The starting design was an antibody Fv of 233 residues, seated against a largely helical surface of a UPF0033 domain-containing protein from Acetobacteraceae. All structures and binding effects described here came from computation, and none was measured.

Target sequence: MRRRRRAVHHAAMSETTLDVQGLTCPLPVLKANKALRSLPPGAKLVVLATDPASVKDFQAYSRETGHALVGFSESAGLYRFTLRKREEAKDAVAEPPG

Starting design: VH: EVQLVQSGAEVKKPGESLKISCKGSGYNIDIHVTGWVRQMPGKGLEWMGIILQVYSLLRYSPSFQGQVTISADKSITTAYLQWSSLKASDTAMYYCARYRVTDDMIGFDLWGQGTLVTVSS VL: DIVMTQTPLSSPVTLGQPASISCRSSQSVELEPNIYLLSWLQQRPGQPPRLLIYEASNRASGVPDRFSGSGAGTDFTLKISRVEAEDVGVYYCMQYLLDPQTFGGGTKVEIK

Residues are numbered sequentially along each chain, not by an antibody scheme. Binder residues carry a VH or VL label, and unlabelled residues belong to the target.

At the centre of the interface, VH Ile31, VH Val33, VH Ile50, VH Leu52, VH Tyr99, VH Val101 and VH Ile106 covered a hydrophobic patch formed by Pro26, Leu27, Val29 and Leu30. VH Tyr55 lay beside it against Tyr61, while VL met the loop carrying Leu23 and Thr24. Salt bridges to Lys31, Lys34, Arg37, Asp57 and Glu64 lined the rim. Each mutant was made from and compared with the reference, meaning the best design up to that point.

The VH Arg59 to Met mutant was built from the starting design and was predicted to be by far the weaker binder. In CDR-H2, the arginine had rested against Cys25 and formed a salt bridge with Asp57. The mutant could not be placed reliably, so its contacts were unknown, but losing the charge that paired with Asp57 was a plausible cause.

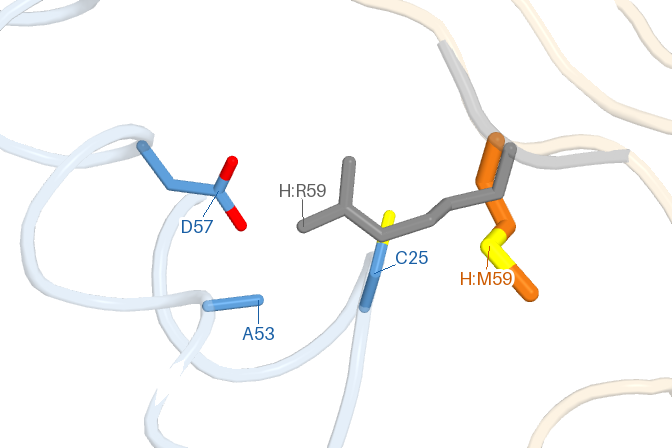
VH Arg59 to Met, laid onto the reference pose, with the old side chain in gray, the new one in orange and target Cys25, Ala53 and Asp57 in blue. These views use one predicted model apiece and draw its polar contacts as dashes; the text counts only contacts that most of the models share.

With VH Ile31 changed to Leu, the Fv was predicted to associate less readily than the reference. This CDR-H1 isoleucine had packed against Leu30 and Asn33, whereas leucine only grazed Val29, Leu30 and Tyr61. The binder shifted, and VH Tyr55 lost its hydrogen bond to Asn33 and its contact with Thr65, suggesting that the altered branching disturbed neighbouring interactions too.

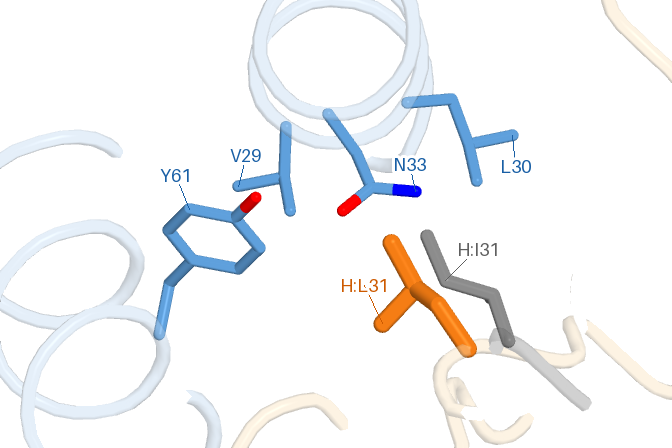
VH Ile31 to Leu, with target Val29, Leu30, Asn33 and Tyr61.

Binding was assessed for VH Tyr55 to Arg, and the mutant was computed to bind less strongly. The CDR-H2 tyrosine had lain against Val29, Tyr61, Glu64 and Thr65 and hydrogen-bonded to Asn33. No dependable pose emerged for the mutant. A flexible, charged chain probably replaced the ring poorly, even with Glu64 nearby.

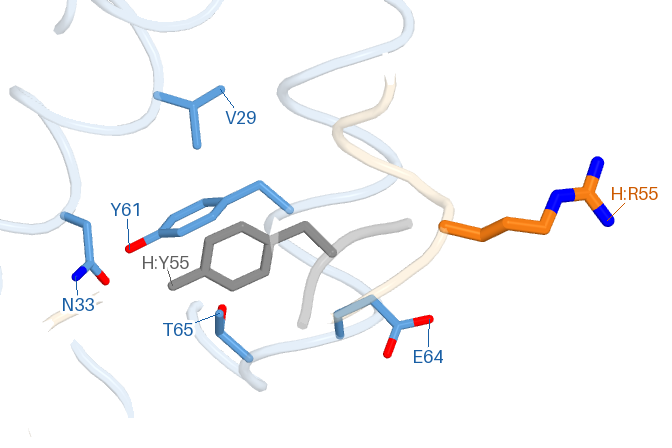
VH Tyr55 to Arg, laid onto the reference pose, with target Val29, Asn33, Tyr61, Glu64 and Thr65.

The VL Asp99 to Thr mutant was predicted to be the stronger binder and became the reference. In CDR-L3, threonine kept the backbone hydrogen bond that aspartate had made to Thr24 and added further hydrogen bonding to that residue. A small, neutral hydroxyl side chain appeared to suit this loop, although VH Leu52 lost its contact with Pro26.

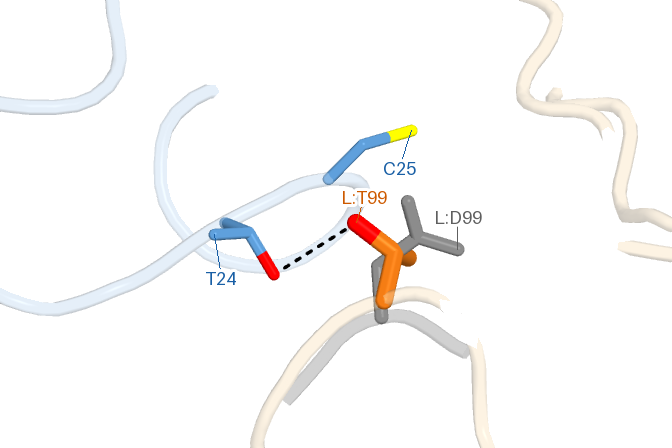
VL Asp99 to Thr, with target Thr24 and Cys25.

A mutant combining VH Leu52 to Arg, VH Tyr55 to Trp and VH Tyr99 to Asn was predicted to associate far less readily. The original residues had together covered the hydrophobic patch and the surface around Tyr61, and the mutant's placement was uncertain. Putting charged and polar groups over nonpolar surface was a likely cost, but no single edit could be blamed.

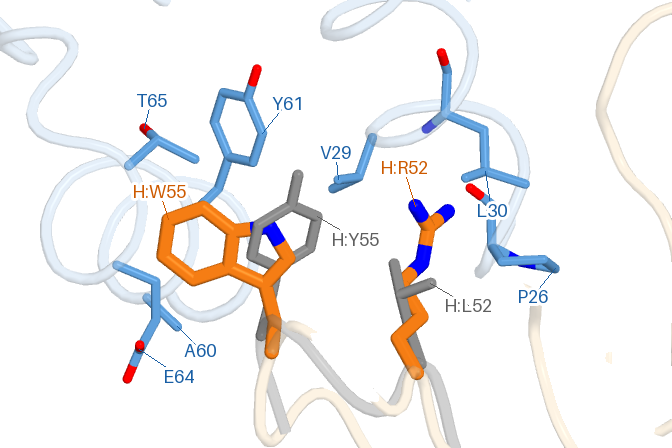
VH Tyr55 to Trp and VH Leu52 to Arg, laid onto the reference pose, with target residues including Pro26, Val29, Leu30 and Tyr61.

When VH Ile31 to Tyr was assessed, the mutant was computed to bind about as strongly as the reference and was not retained. Tyrosine left Leu30 and Asn33 for Val93 in the target's C-terminal tail, and the pose changed. VH Tyr55 gained packing with Asn33, VH Ser56 a hydrogen bond to Glu64 and VH Arg59 a salt bridge with Asp51. Meanwhile, VH Leu52 came away from Val29 and Leu30, and VH Tyr55 from Glu64. The gains and losses seemingly cancelled.

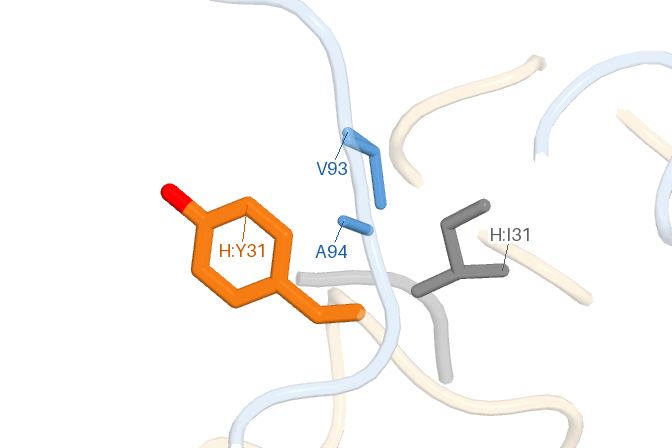
VH Ile31 to Tyr, with the old binder laid onto the new pose, beside target Val93 and Ala94.

The VH Tyr99 to Pro mutant was the weaker binder in the prediction. The CDR-H3 tyrosine had spanned Pro26, Leu27 and Leu30, while proline made no lasting contact. As the binder moved, VH Met105 reached Leu27, but VH Val101 lost Leu30. Proline removed a broad packing surface and may also have constrained the loop.

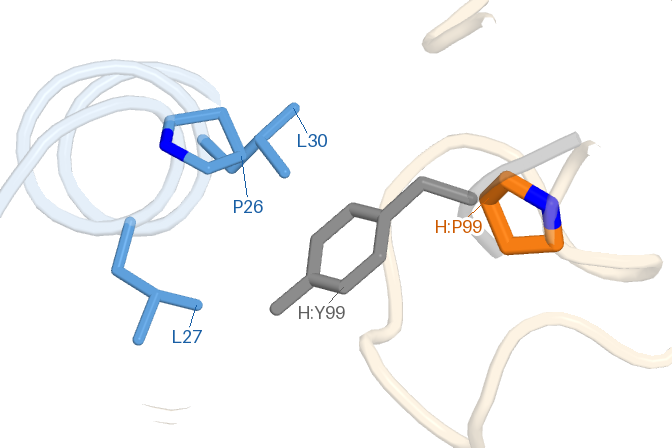
VH Tyr99 to Pro, with target Pro26, Leu27 and Leu30.

Changing VH Tyr99 to Leu gave a mutant also expected to associate less readily than the reference. Leucine merely brushed Pro26 and no longer packed against Leu27 or Leu30. Hydrophobicity alone therefore seemed insufficient without the reach and flat face of the ring.

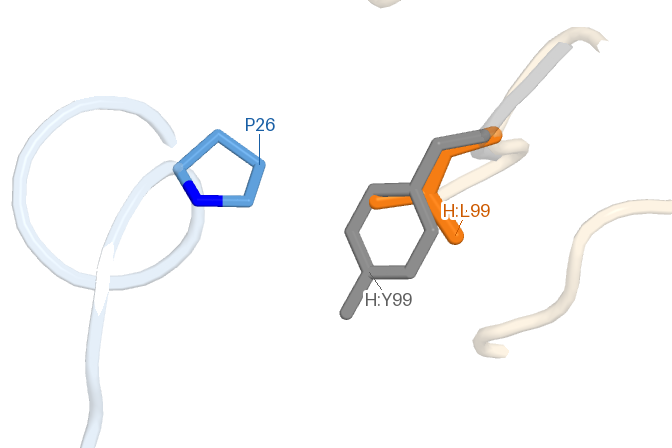
VH Tyr99 to Leu, with the old binder laid onto the new pose, beside target Pro26.

Binding was assessed for VH Tyr55 to His and was predicted to be weaker. Histidine held none of the tyrosine's contacts with Val29, Tyr61, Glu64 and Thr65. In the altered pose, VH Ile31 met Tyr61 and VH Val54 met Glu64, but VH Leu52 lost Leu30 and VH Arg59 lost a hydrogen bond to the Ala53 backbone. The smaller, more polar ring apparently could not anchor this site.

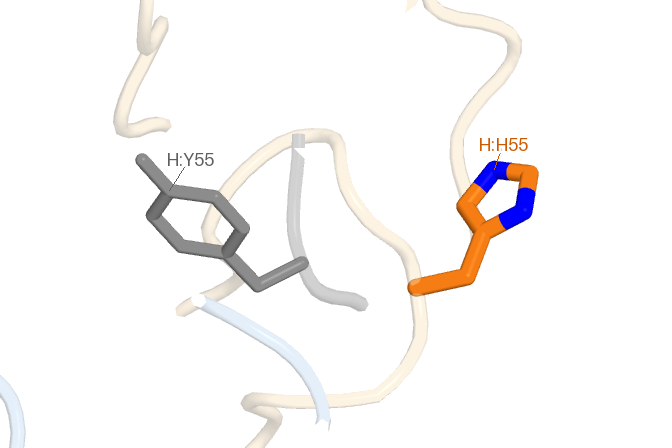
VH Tyr55 to His, with the old binder laid onto the new pose and no target residue near enough to draw.

The VL Leu98 to His mutant was built from the reference and was computed to be the weaker binder. This CDR-L3 leucine had lightly touched Gly22 and Thr24, and histidine kept only a marginal contact with Thr24. So small a difference did not explain the result.

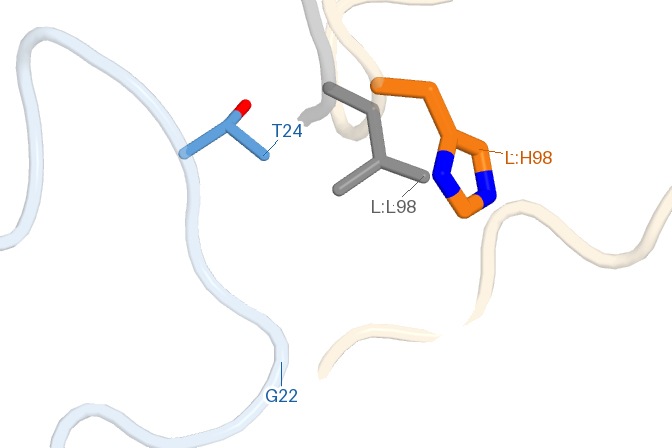
VL Leu98 to His, with target Gly22 and Thr24.

Together, VH Ile31 to Tyr, VH Phe108 to Tyr and VL Tyr96 to Ser gave a mutant predicted to associate more readily, and all three edits were carried forward. VH Tyr31 lay against Ala94 instead of Leu30 and Asn33. VH residue 108 had no persistent target contact before or after, and VL Ser96 grazed Leu27 where tyrosine had made no steady contact.

The binder also resettled, bringing VH Val101 onto Leu27 while separating VH Val33 from Leu30, VH Leu52 from Val29 and VH Tyr99 from Leu27. Because VH Ile31 to Tyr alone had been neutral, the gain presumably required at least one of the other edits, perhaps through a change in how the loops sat.

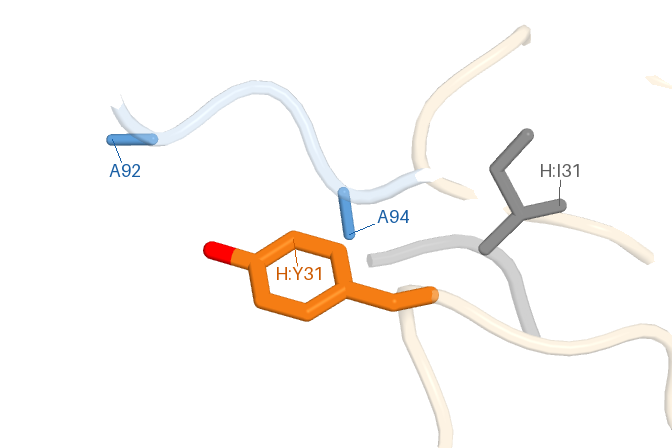
VH Ile31 to Tyr, with the old binder laid onto the new pose, beside target Ala92 and Ala94.

VH Tyr55 to Asp, VL Leu31 to Tyr and VL Glu32 to Gln were assessed together, and the mutant was predicted to bind far less strongly. VH Asp55 lost the tyrosine's contacts with Asn33, Tyr61 and Thr65, and VL Gln32 lost the salt bridge to Lys31. VL Tyr31 kept Leu23 and added packing and a hydrogen bond with Lys31. A shift also brought VH Tyr31 to Asn33 and Tyr61, and VH Val33 to Leu30. These gains apparently failed to offset the missing ring and charge pair, though the edits' effects could not be separated.

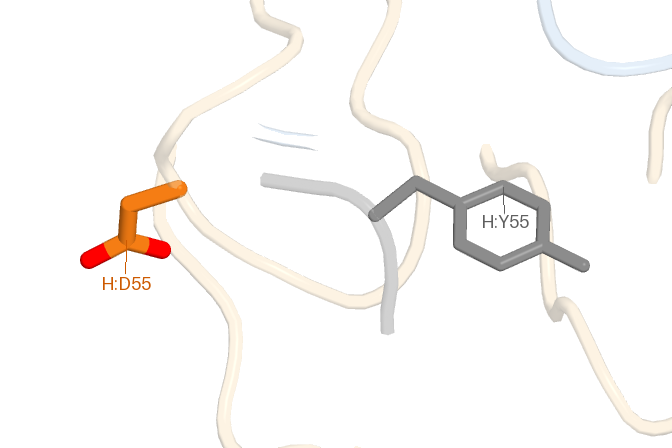
VH Tyr55 to Asp, with the old binder laid onto the new pose and no target residue near enough to draw.

The VL Gln101 to His mutant was predicted to be the stronger binder and replaced the reference. The CDR-L3 glutamine had made no stable contact, whereas histidine just reached Cys25. The ring may have filled space at the edge of the interface, but this faint contact was at most a partial explanation.

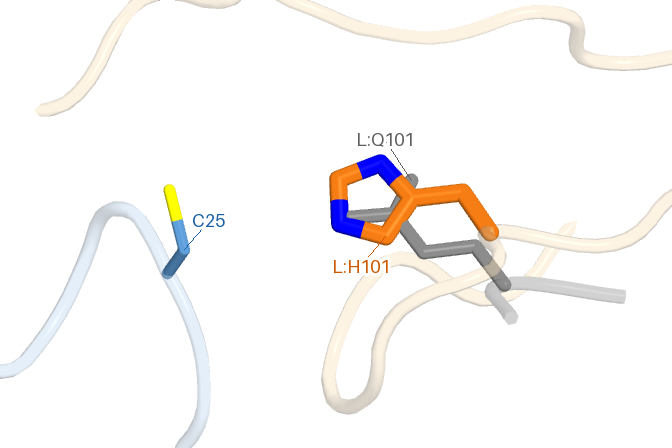
VL Gln101 to His, with target Cys25.

With VH Asp104 changed to Glu, the Fv was expected to associate about as readily as the reference, and the edit was not kept. In CDR-H3, a backbone hydrogen bond to Arg2 gave way to a glancing contact, and VH Leu57 lost its packing with Pro26. Neither interaction appeared decisive.

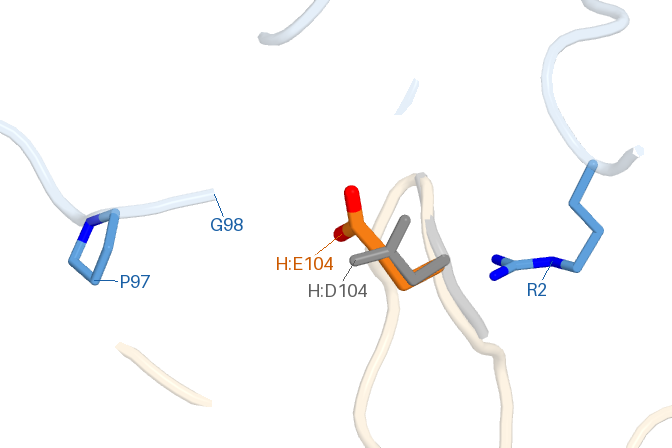
VH Asp104 to Glu, with target Arg2, Pro97 and Gly98.

Binding was assessed for VH Asp30 to Ile, and the mutant, computed to bind more strongly, became the reference. This CDR-H1 aspartate had engaged Asn33 and Arg37 in the starting design but no longer held any steady contact, and isoleucine made none either. Elsewhere, VH Leu57 came away from Pro26. The contacts did not account for the gain.

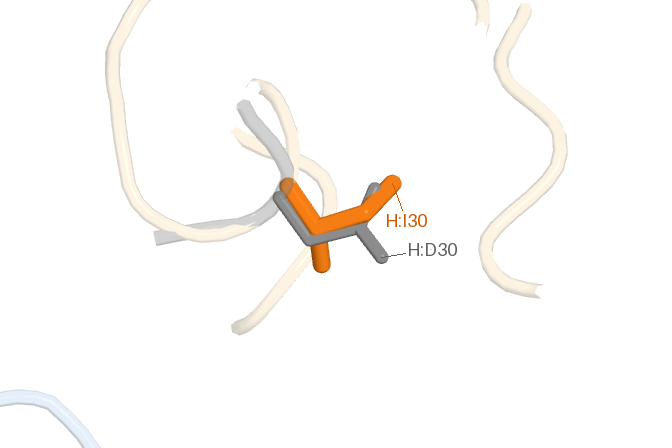
VH Asp30 to Ile, with no target residue near enough to draw.

The VH Leu57 to Tyr mutant was predicted to be much the weaker binder. The CDR-H2 leucine had packed against Val29 and Asp57. Tyrosine kept these contacts, reached Cys25 and Pro26, and hydrogen-bonded to Asp57, so the contacts alone pointed the opposite way. Crowding beside the salt bridge between VH Arg59 and Asp57 was one possible cause.

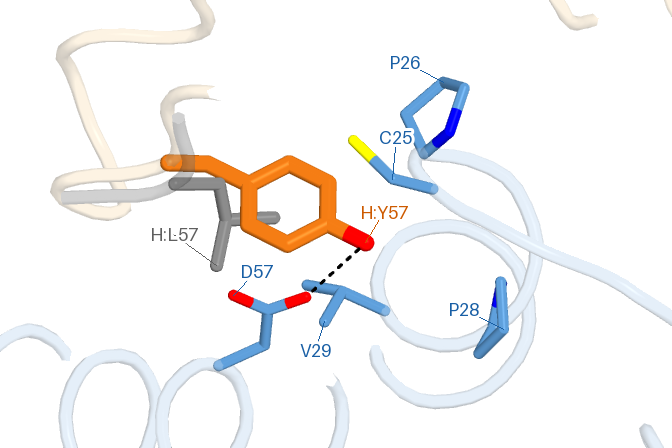
VH Leu57 to Tyr, with target Cys25, Pro26, Pro28, Val29 and Asp57.

Changing VH Tyr55 to Phe gave a mutant predicted to associate about as readily as the reference, which stayed in place. Phenylalanine gave up the hydrogen bond to Asn33 but still packed against Asn33, Tyr61 and Thr65, and it added Val29 and Pro96. Set beside the arginine and histidine results, this suggested that the largely nonpolar ring mattered more than its hydroxyl.

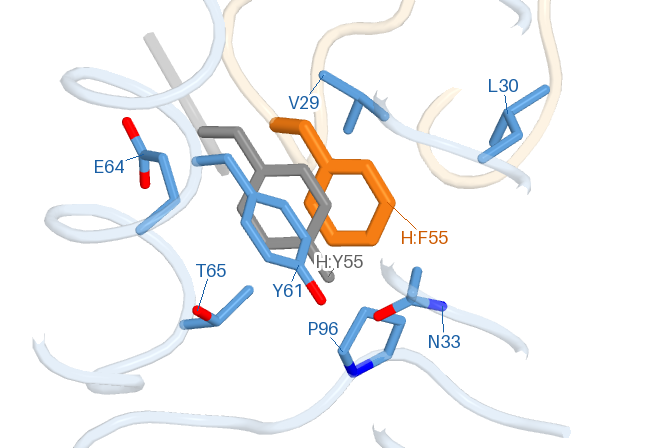
VH Tyr55 to Phe, with target residues including Val29, Asn33, Tyr61, Thr65 and Pro96.

The best design overall carried VH Asp30 to Ile, VH Ile31 to Tyr, VH Phe108 to Tyr, VL Tyr96 to Ser, VL Asp99 to Thr and VL Gln101 to His. It was predicted to bind far better than the starting design, and its interface was modelled with confidence.

Final design: VH: EVQLVQSGAEVKKPGESLKISCKGSGYNIIYHVTGWVRQMPGKGLEWMGIILQVYSLLRYSPSFQGQVTISADKSITTAYLQWSSLKASDTAMYYCARYRVTDDMIGYDLWGQGTLVTVSS VL: DIVMTQTPLSSPVTLGQPASISCRSSQSVELEPNIYLLSWLQQRPGQPPRLLIYEASNRASGVPDRFSGSGAGTDFTLKISRVEAEDVGVYYCMQSLLTPHTFGGGTKVEIK

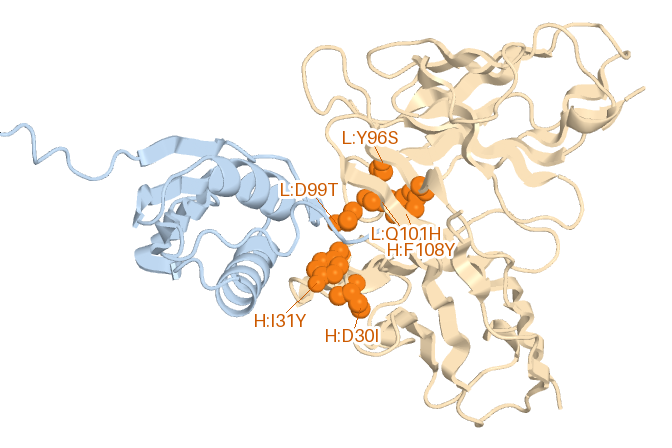
The final complex, with the target in pale blue, the binder in pale orange and side chains that differ from the start as orange spheres.

Overall, the predictions favored nonpolar cover for the patch from Pro26 to Leu30, supplied by VH Val33, VH Ile50, VH Leu52, VH Leu57, VH Tyr99 and VH Val101. They preferred tyrosine at VH 99, tyrosine or phenylalanine at VH 55 against Tyr61, arginine at VH 59 opposite Asp57, and threonine at VL 99 for hydrogen bonding to Thr24. Acidic VH Asp103 and VL Glu32 remained paired with Lys34 and Lys31, although neither was tested alone. Isoleucine at VH 30, histidine at VL 101 and leucine at VL 98 were favored for less evident reasons, as was the combination of VH Tyr31, VH Tyr108 and VL Ser96. The predictions argued against removing the charge at VH 59, placing charged or small polar residues at VH 55, giving up the ring at VH 99, using leucine at VH 31, or enlarging VH 57 to tyrosine despite the contacts it added.